# A nanobody against 6-carboxy-5,6,7,8-tetrahydropterin synthase

The target, 6-carboxy-5,6,7,8-tetrahydropterin synthase from Bdellovibrio: MIITLKSPFSAAHFYAQPQWDEHKNRETFGRCYTQYGHGHNYMLEAGFHCQNDSWKQQQQHYQSVLNNLTAVLDHEHLNFVIPEFKTNIPTTENICLYFLEKLKSQVKSEEISYLRLYEMDNIWTEIRL

The starting binder, a 123-residue nanobody: DVQLVESGGGLVQPGGSLRLSCAASGRTLSTYVMGWFRQAPGKEREFIGAIGWTGIIMYYALSEYGRFTISRDNSKNTLYLQMNSLRPEDTAVYYCAAGRGSLTSLRYLADYWGQGTLVTVSS

Predicted structure:
């Protein structure tokens, strides 16, 4: 069966291509290009394959893993504090890929059904495995 | 060069479904992100969402709880938009787009655009 778990966090970011000048970045990203950044209340959602007879213990483990991952980013400015985002734009899909990489270091890929990252209730990225 | 051609538009009743296609020709777009936009009469163009070149990562900016699903088939060089539970507010010209970079970047900058296909949702 598949269980779905969620972990919220809040973070700030901005979008900039480092090889572009200010004019091109501002034309391309508009309000998302600001050196002070802006924030989102994100929701990380993950689906896990679980055994019917052990799903409660598996749920507690997976929830703890997700909460530990989101805690690293919570109340942080992603461009400044996460090494991967010093050179890679912290778009919603790139943040989701960051979480997938970290999740795979703690959970077997076969146990992961999908990962979603909501930047708003109706705006999200999704990776299906 | 690259041409993007949308198809599958038409008249549908509220609550119905449509599947739009976007065929690419002239160049393989297997290293491009692709996505869908729409423009209702008198409104600004809206970004619906995008899909990565492998087809396993998606970004949705205009989909209420999964009513719209984006997919692609690189063997056919074709992008799809599945629209379910259609409402009159979904009436618009739907455009396919392709670009380099991230899925979110397509929202702001596309290299190629289709000509559009009209979807009308009415009784």

All structures and binding outcomes here are computed rather than measured. Numbering is sequential along each chain and follows no antibody scheme.

The site has two parts. The binder's CDR2 and adjoining framework pair, backbone to backbone, with the target strand running from Ile123 to Arg128. Its CDR3 meets helices and loops bearing target Tyr15, Thr28, Phe29, Thr91 and Glu93. Each step modifies the running best, initially the starting binder, and is judged against it.

## Step 1

The variant with Thr104 to Glu and Tyr108 to Arg is predicted to be far less able to bind. Binder Thr104 originally hydrogen-bonds to target Glu93, while Tyr108 rests against target Thr28 and Phe29. The variant cannot be placed reliably. Repulsion between the new glutamate and Glu93 is plausible, but cannot be separated from the arginine's effect.

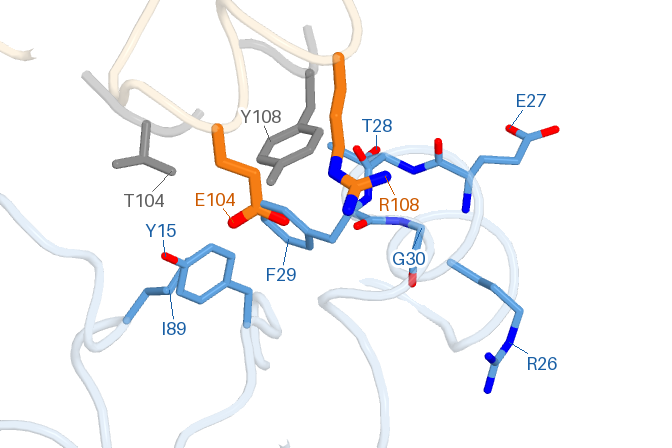
Thr104 to Glu and Tyr108 to Arg laid onto the earlier pose, with old side chains gray, new ones orange, and target residues, including Tyr15, Thr28 and Phe29, blue. The close-ups each come from a single predicted structure, whose polar contacts are dashed; some don't hold up in repeat predictions, and the text doesn't count them.

## Step 2

With Ile56 to Val and Tyr108 to Gln in place, modelled binding is about the same. Binder Val56 keeps the backbone hydrogen bond to target Arg128, whereas Gln108 only grazes target Thr28 and Phe29. A ring at 108 therefore seems dispensable, at least in this pairing. Neither substitution is kept.

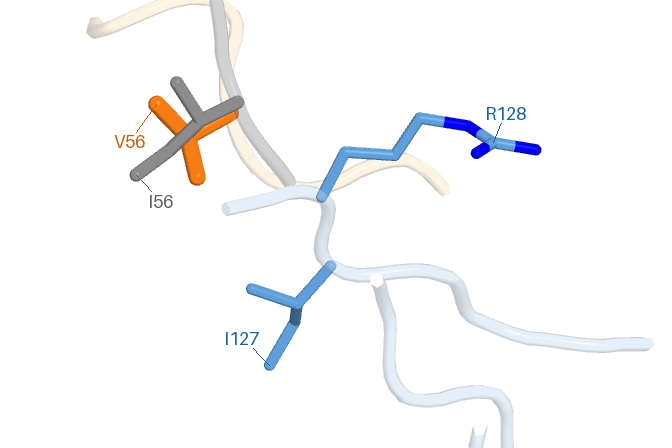
Ile56 to Val beside target Ile127 and Arg128.

## Step 3

For Ile56 to Gly with Met58 to Lys, predicted binding deteriorates. Binder Lys58 preserves the backbone bonds to target Thr125 and Glu126, but Gly56 loses the bond to target Arg128. Glycine's flexibility may let this end of the paired strand fray.

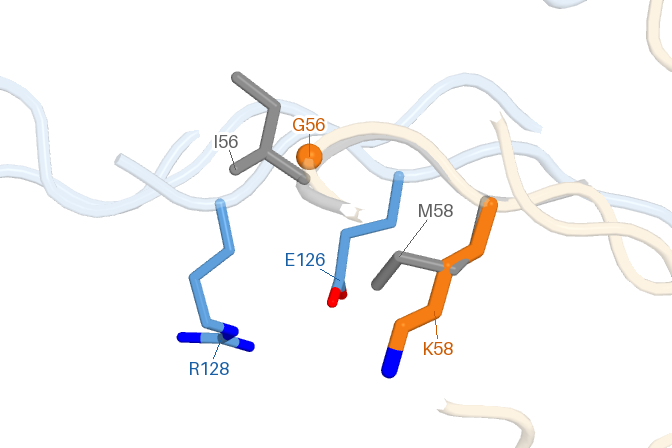
Ile56 to Gly and Met58 to Lys near target Glu126 and Arg128.

## Step 4

Think of Ile56 to Gln with Met58 to Val as a predicted upgrade. Both positions keep their backbone bonds, and binder Ser63 gains a hydrogen bond to the backbone of target Asn122. Valine, branched at its beta carbon, favors an extended chain and may steady the pairing, although either substitution could be responsible. Both enter the running best.

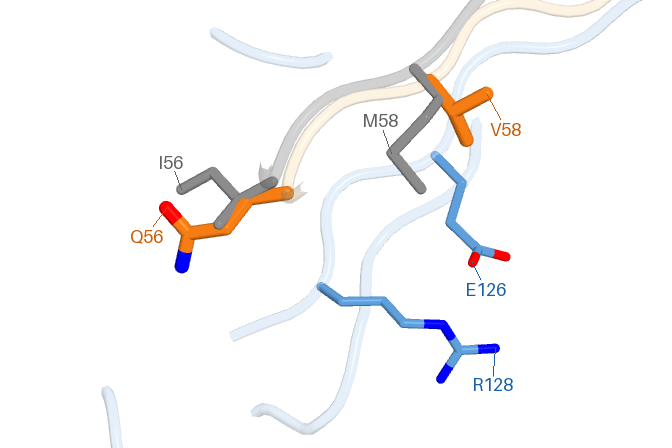
Ile56 to Gln and Met58 to Val near target Glu126 and Arg128.

## Step 5

Gly52 to Asn with Leu109 to Arg is expected to leave the nanobody better able to bind. Binder position 52 has no lasting target contact before or after. Binder Leu109 lies against target Trp20 and Thr28, and its replacement brings a positive charge near target Lys24, which is also positive. These contacts do not explain the gain. Both substitutions are carried forward.

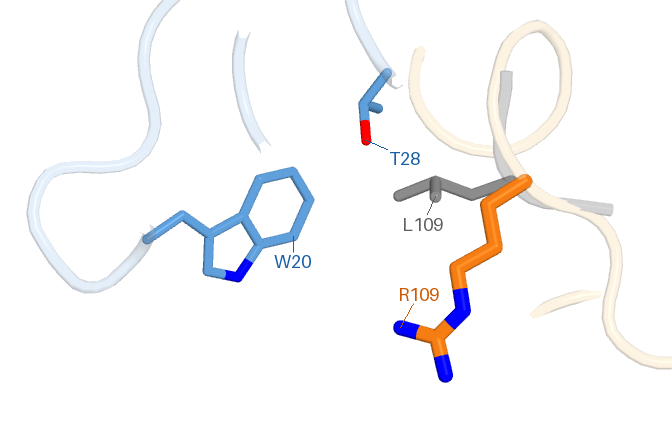
Leu109 to Arg beside target Trp20 and Thr28.

## Step 6

With Leu103 to Asn and Tyr108 to Trp, the nanobody is predicted to bind worse. Binder Asn103 still engages target Glu93, and Trp108 covers target Tyr15, Thr28 and Phe29 as the tyrosine does. Elsewhere, binder Tyr59 loses its hydrogen bond to target Glu119, so the cost may be indirect.

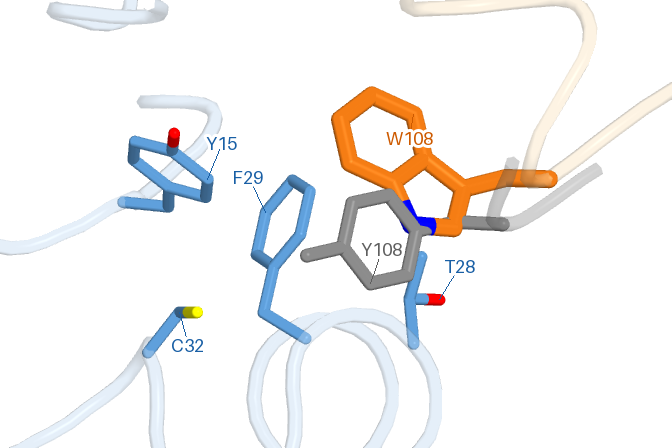
Tyr108 to Trp among target Tyr15, Thr28, Phe29 and Cys32.

## Step 7

For Ile57 to Arg with Tyr108 to Val, computed binding deteriorates sharply. In the running best, binder Ile57 sits against target Ile127, a nonpolar contact likely to suit arginine poorly. Valine also offers less surface than tyrosine to the patch around target Phe29. No dependable arrangement emerges to test either explanation.

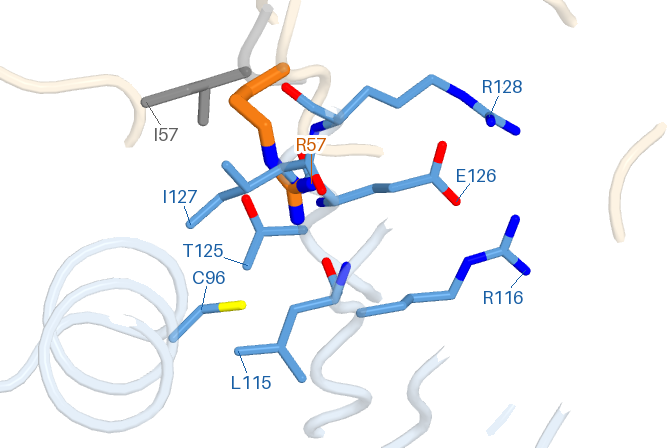
Ile57 to Arg laid onto the earlier pose, near target Cys96, Leu115, Arg116 and Ile127.

## Step 8

Ser102 to Gly with Leu103 to Asp amounts to a large predicted downgrade. Binder position 102 loses its faint contact with target Glu93, and 103 gives up its backbone bond there to lie against target Gln17. Binder Thr104 also loses its backbone bond to Glu93. Repulsion between carboxylates, perhaps helped by a flexible glycine, may displace the loop.

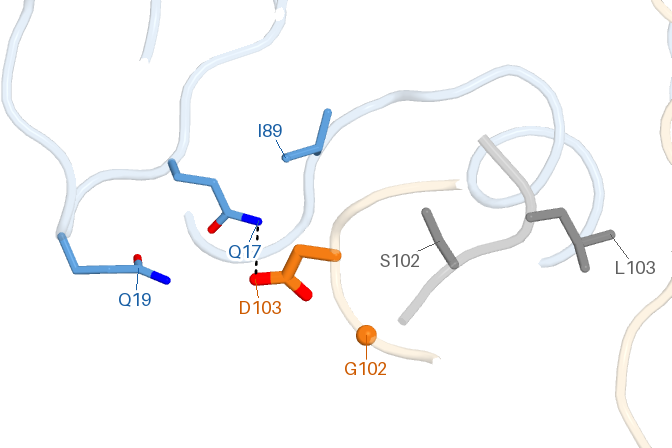
Ser102 to Gly and Leu103 to Asp near target Gln17, Gln19 and Ile89, with the old binder laid onto the new pose.

## Step 9

Val58 to Tyr with Tyr108 to Ser is expected to leave the nanobody less able to bind. Binder Tyr58 keeps the backbone pairing and adds packing and a hydrogen bond with target Arg128. Binder Ser108, however, loses target Tyr15 and Phe29 and merely brushes Thr28, while binder Tyr59 and Tyr65 shed some packing. Added contacts at one position need not improve the whole interface.

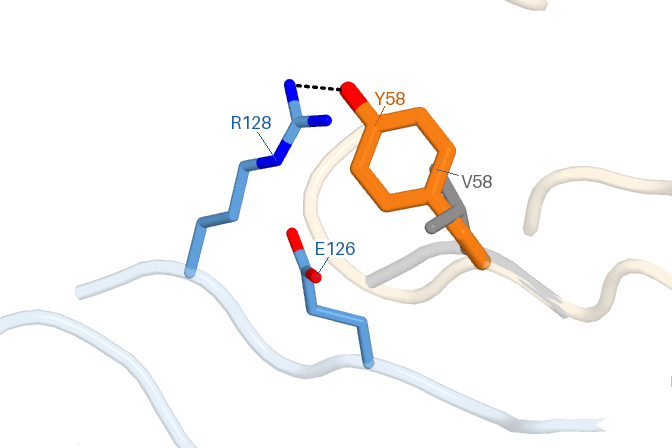
Val58 to Tyr beside target Glu126 and Arg128.

## Step 10

With Ile57 to Val and Val58 to Asn in place, modelled binding is far worse, and the binder's position becomes uncertain. Shortening binder residue 57 may weaken its contact with target Ile127. Asparagine, a poor strand former, may also unsettle the backbone bonds to target Thr125 and Glu126.

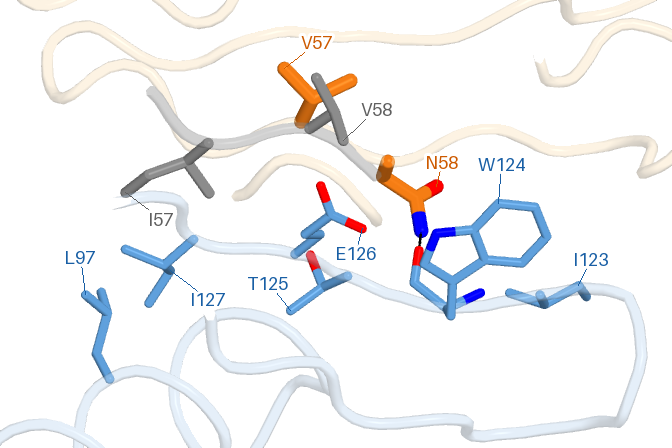
Ile57 to Val and Val58 to Asn near target Leu97, Thr125, Glu126 and Ile127.

## Step 11

For Tyr59 to Trp with Leu103 to Tyr, predicted binding falls steeply. Binder Tyr59 normally nestles among target Thr92, Ile123, Trp124 and Thr125 and hydrogen-bonds to Glu119, while binder Leu103 meets target Glu93. Larger rings may fit these places badly, though the variant yields no trustworthy complex to inspect.

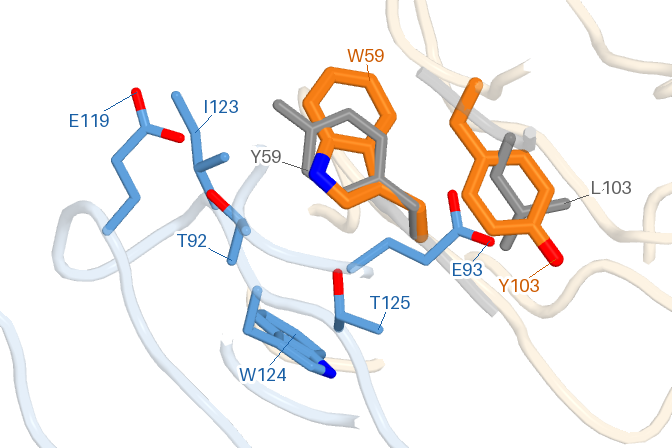
Tyr59 to Trp and Leu103 to Tyr near target Thr92, Glu93, Glu119 and Trp124.

## Step 12

Think of Tyr59 to Arg with Tyr108 to Met as a computed downgrade. Binder Met108 retains the tyrosine's packing partners. Binder Arg59 forms a salt bridge with target Glu119 and a hydrogen bond to Thr125, but abandons Thr92, Ile123 and Trp124. Binder Val58 also loses its backbone bond to Thr125. The charge pair may not repay these losses.

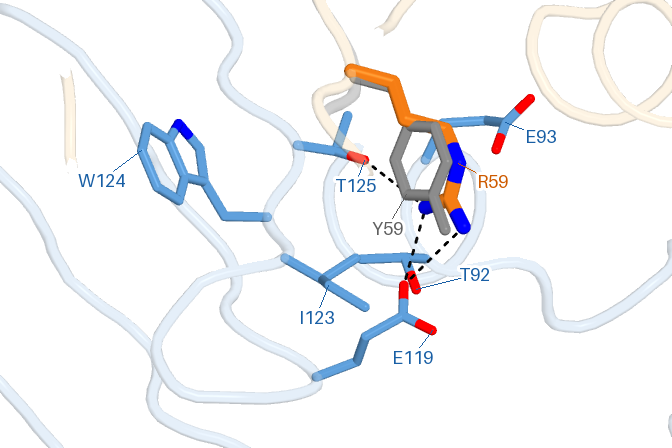
Tyr59 to Arg among target Thr92, Glu119, Ile123 and Thr125.

## Step 13

Val58 to Thr with Ser105 to Val is predicted to leave the nanobody better able to bind. Threonine preserves both the beta branch and the backbone bonds. Binder Ser105 has no steady partner, whereas valine reaches target Phe29, a nonpolar contact that may contribute to the gain. Binder Ala61 also meets target Ile123, and binder Ser102 hydrogen-bonds to target Glu93, although Tyr59 and Tyr65 of the binder lose some packing. Both substitutions join the running best.

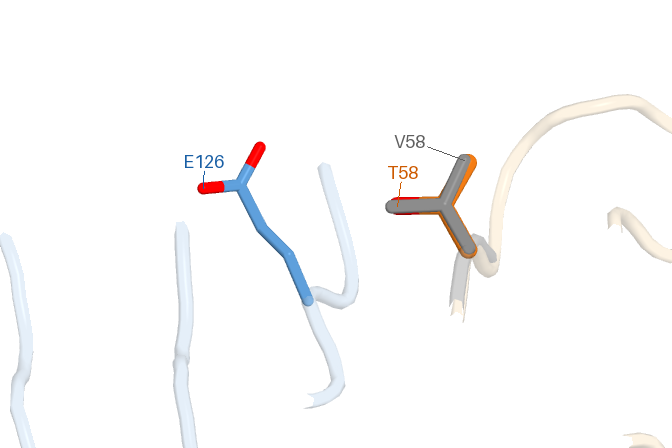
Val58 to Thr beside target Glu126.

## Step 14

With Tyr59 to Phe and Leu103 to Tyr, the nanobody is expected to bind far worse. Binder Phe59 packs much like tyrosine but lacks the hydroxyl that bonds to target Glu119. Binder Tyr103 keeps the contacts with target Glu93, while binder Ile57 parts from target Leu97. The missing hydroxyl is a likely cost, and bulk at 103 may add another.

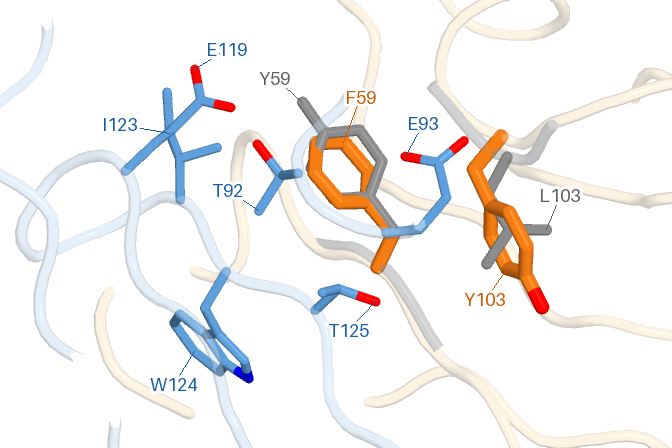
Tyr59 to Phe and Leu103 to Tyr near target Glu93, Glu119, Ile123 and Trp124.

## Step 15

For Gln56 to Pro with Arg107 to Trp, modelled binding weakens. Binder Gln56 hydrogen-bonds to the backbone of target Arg128, whereas proline, with no amide hydrogen to donate, only leans against that residue. At binder position 107, a salt bridge to target Glu119 gives way to packing against Ile123. Either polar loss could matter.

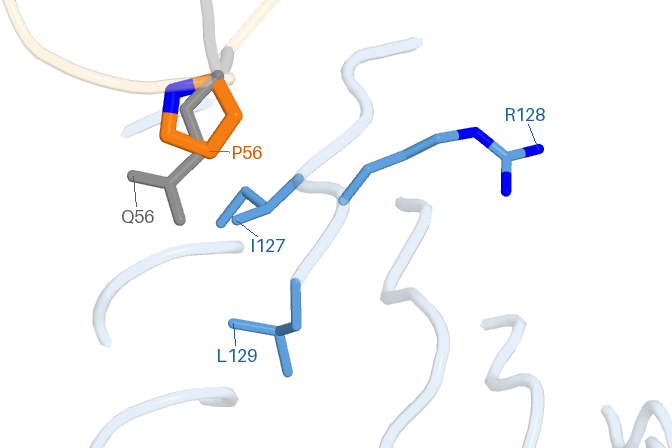
Gln56 to Pro beside target Ile127, Arg128 and Leu129.

## Step 16

Tyr108 to Gly with Arg109 to Glu is a severe predicted downgrade, with no credible bound arrangement. Glycine removes the side chain covering target Tyr15, Thr28 and Phe29. In the running best, binder Arg109 lies along target Trp20, Lys24 and Thr28 and hydrogen-bonds to Thr28. Any attraction between glutamate and Lys24 apparently fails to offset the combined loss.

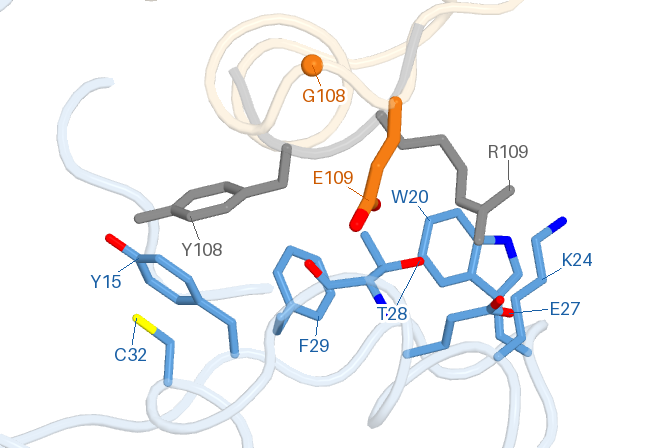
Tyr108 to Gly and Arg109 to Glu laid onto the earlier pose, near target Tyr15, Trp20, Lys24, Thr28 and Phe29.

## Step 17

Thr58 to Arg with Tyr59 to Phe is expected to leave the nanobody less able to bind. Binder Arg58 maintains the backbone bonds, but Phe59 again keeps its packing without the bond to target Glu119. Binder Gln56 also loses packing against target Ile127 and Arg128. The recurrence points to the tyrosine hydroxyl, without isolating it.

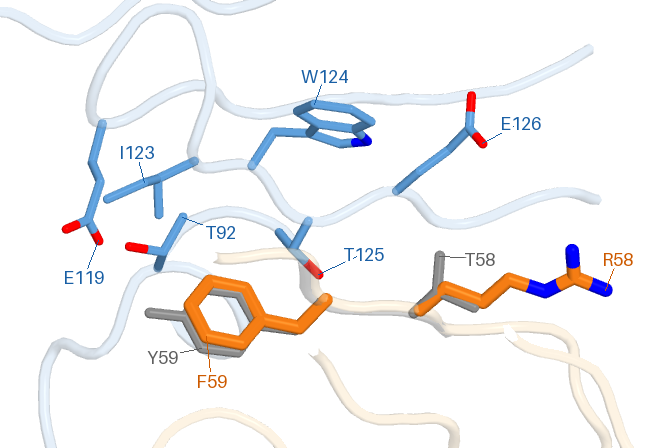
Thr58 to Arg and Tyr59 to Phe near target Glu119, Trp124, Thr125 and Glu126.

## What the target asks of a binder

The best design comes from step 13 and is predicted to bind far better than the starting nanobody. It carries Gly52 to Asn, Ile56 to Gln, Met58 to Thr, Ser105 to Val and Leu109 to Arg, and its interface is modelled with confidence.

Its sequence: DVQLVESGGGLVQPGGSLRLSCAASGRTLSTYVMGWFRQAPGKEREFIGAINWTGQITYYALSEYGRFTISRDNSKNTLYLQMNSLRPEDTAVYYCAAGRGSLTVLRYRADYWGQGTLVTVSS

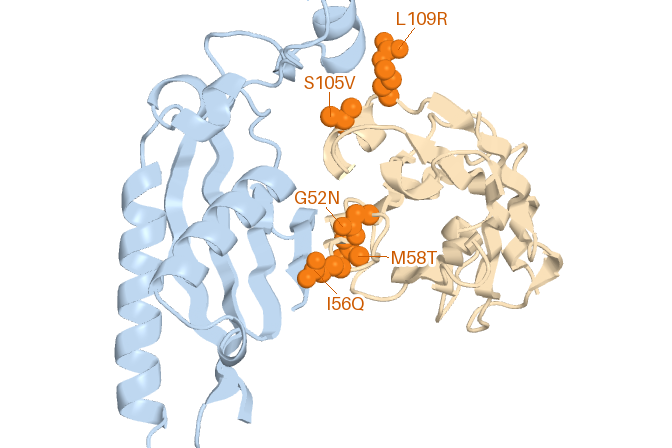
The final complex, with the target pale blue, the binder pale orange, and side chains that differ from the start as orange spheres.

Because the substitutions come in pairs, preferences at single positions remain inferences. Along the target strand, the predictions favor intact backbone pairing through binder residues 56, 58 and 60. They prefer glutamine at 56, nonpolar isoleucine at 57, and a small beta-branched threonine or valine at 58. Tyrosine suits 59, with a ring for packing and a hydroxyl for target Glu119, which also pairs with binder Arg107.

In CDR3, the predictions favor keeping Ser102, Leu103 and Thr104 as hydrogen-bond partners for target Glu93. The neighboring target surface of Tyr15, Trp20, Thr28 and Phe29 is best served by binder Val105, Tyr108 and Arg109, although glutamine at 108 is tolerated in one pairing.

The predictions disfavor variants with glycine or proline at 56, a replacement for Ile57 or Tyr59, a very small side chain at 108, or an acidic one at 103, 104 or 109.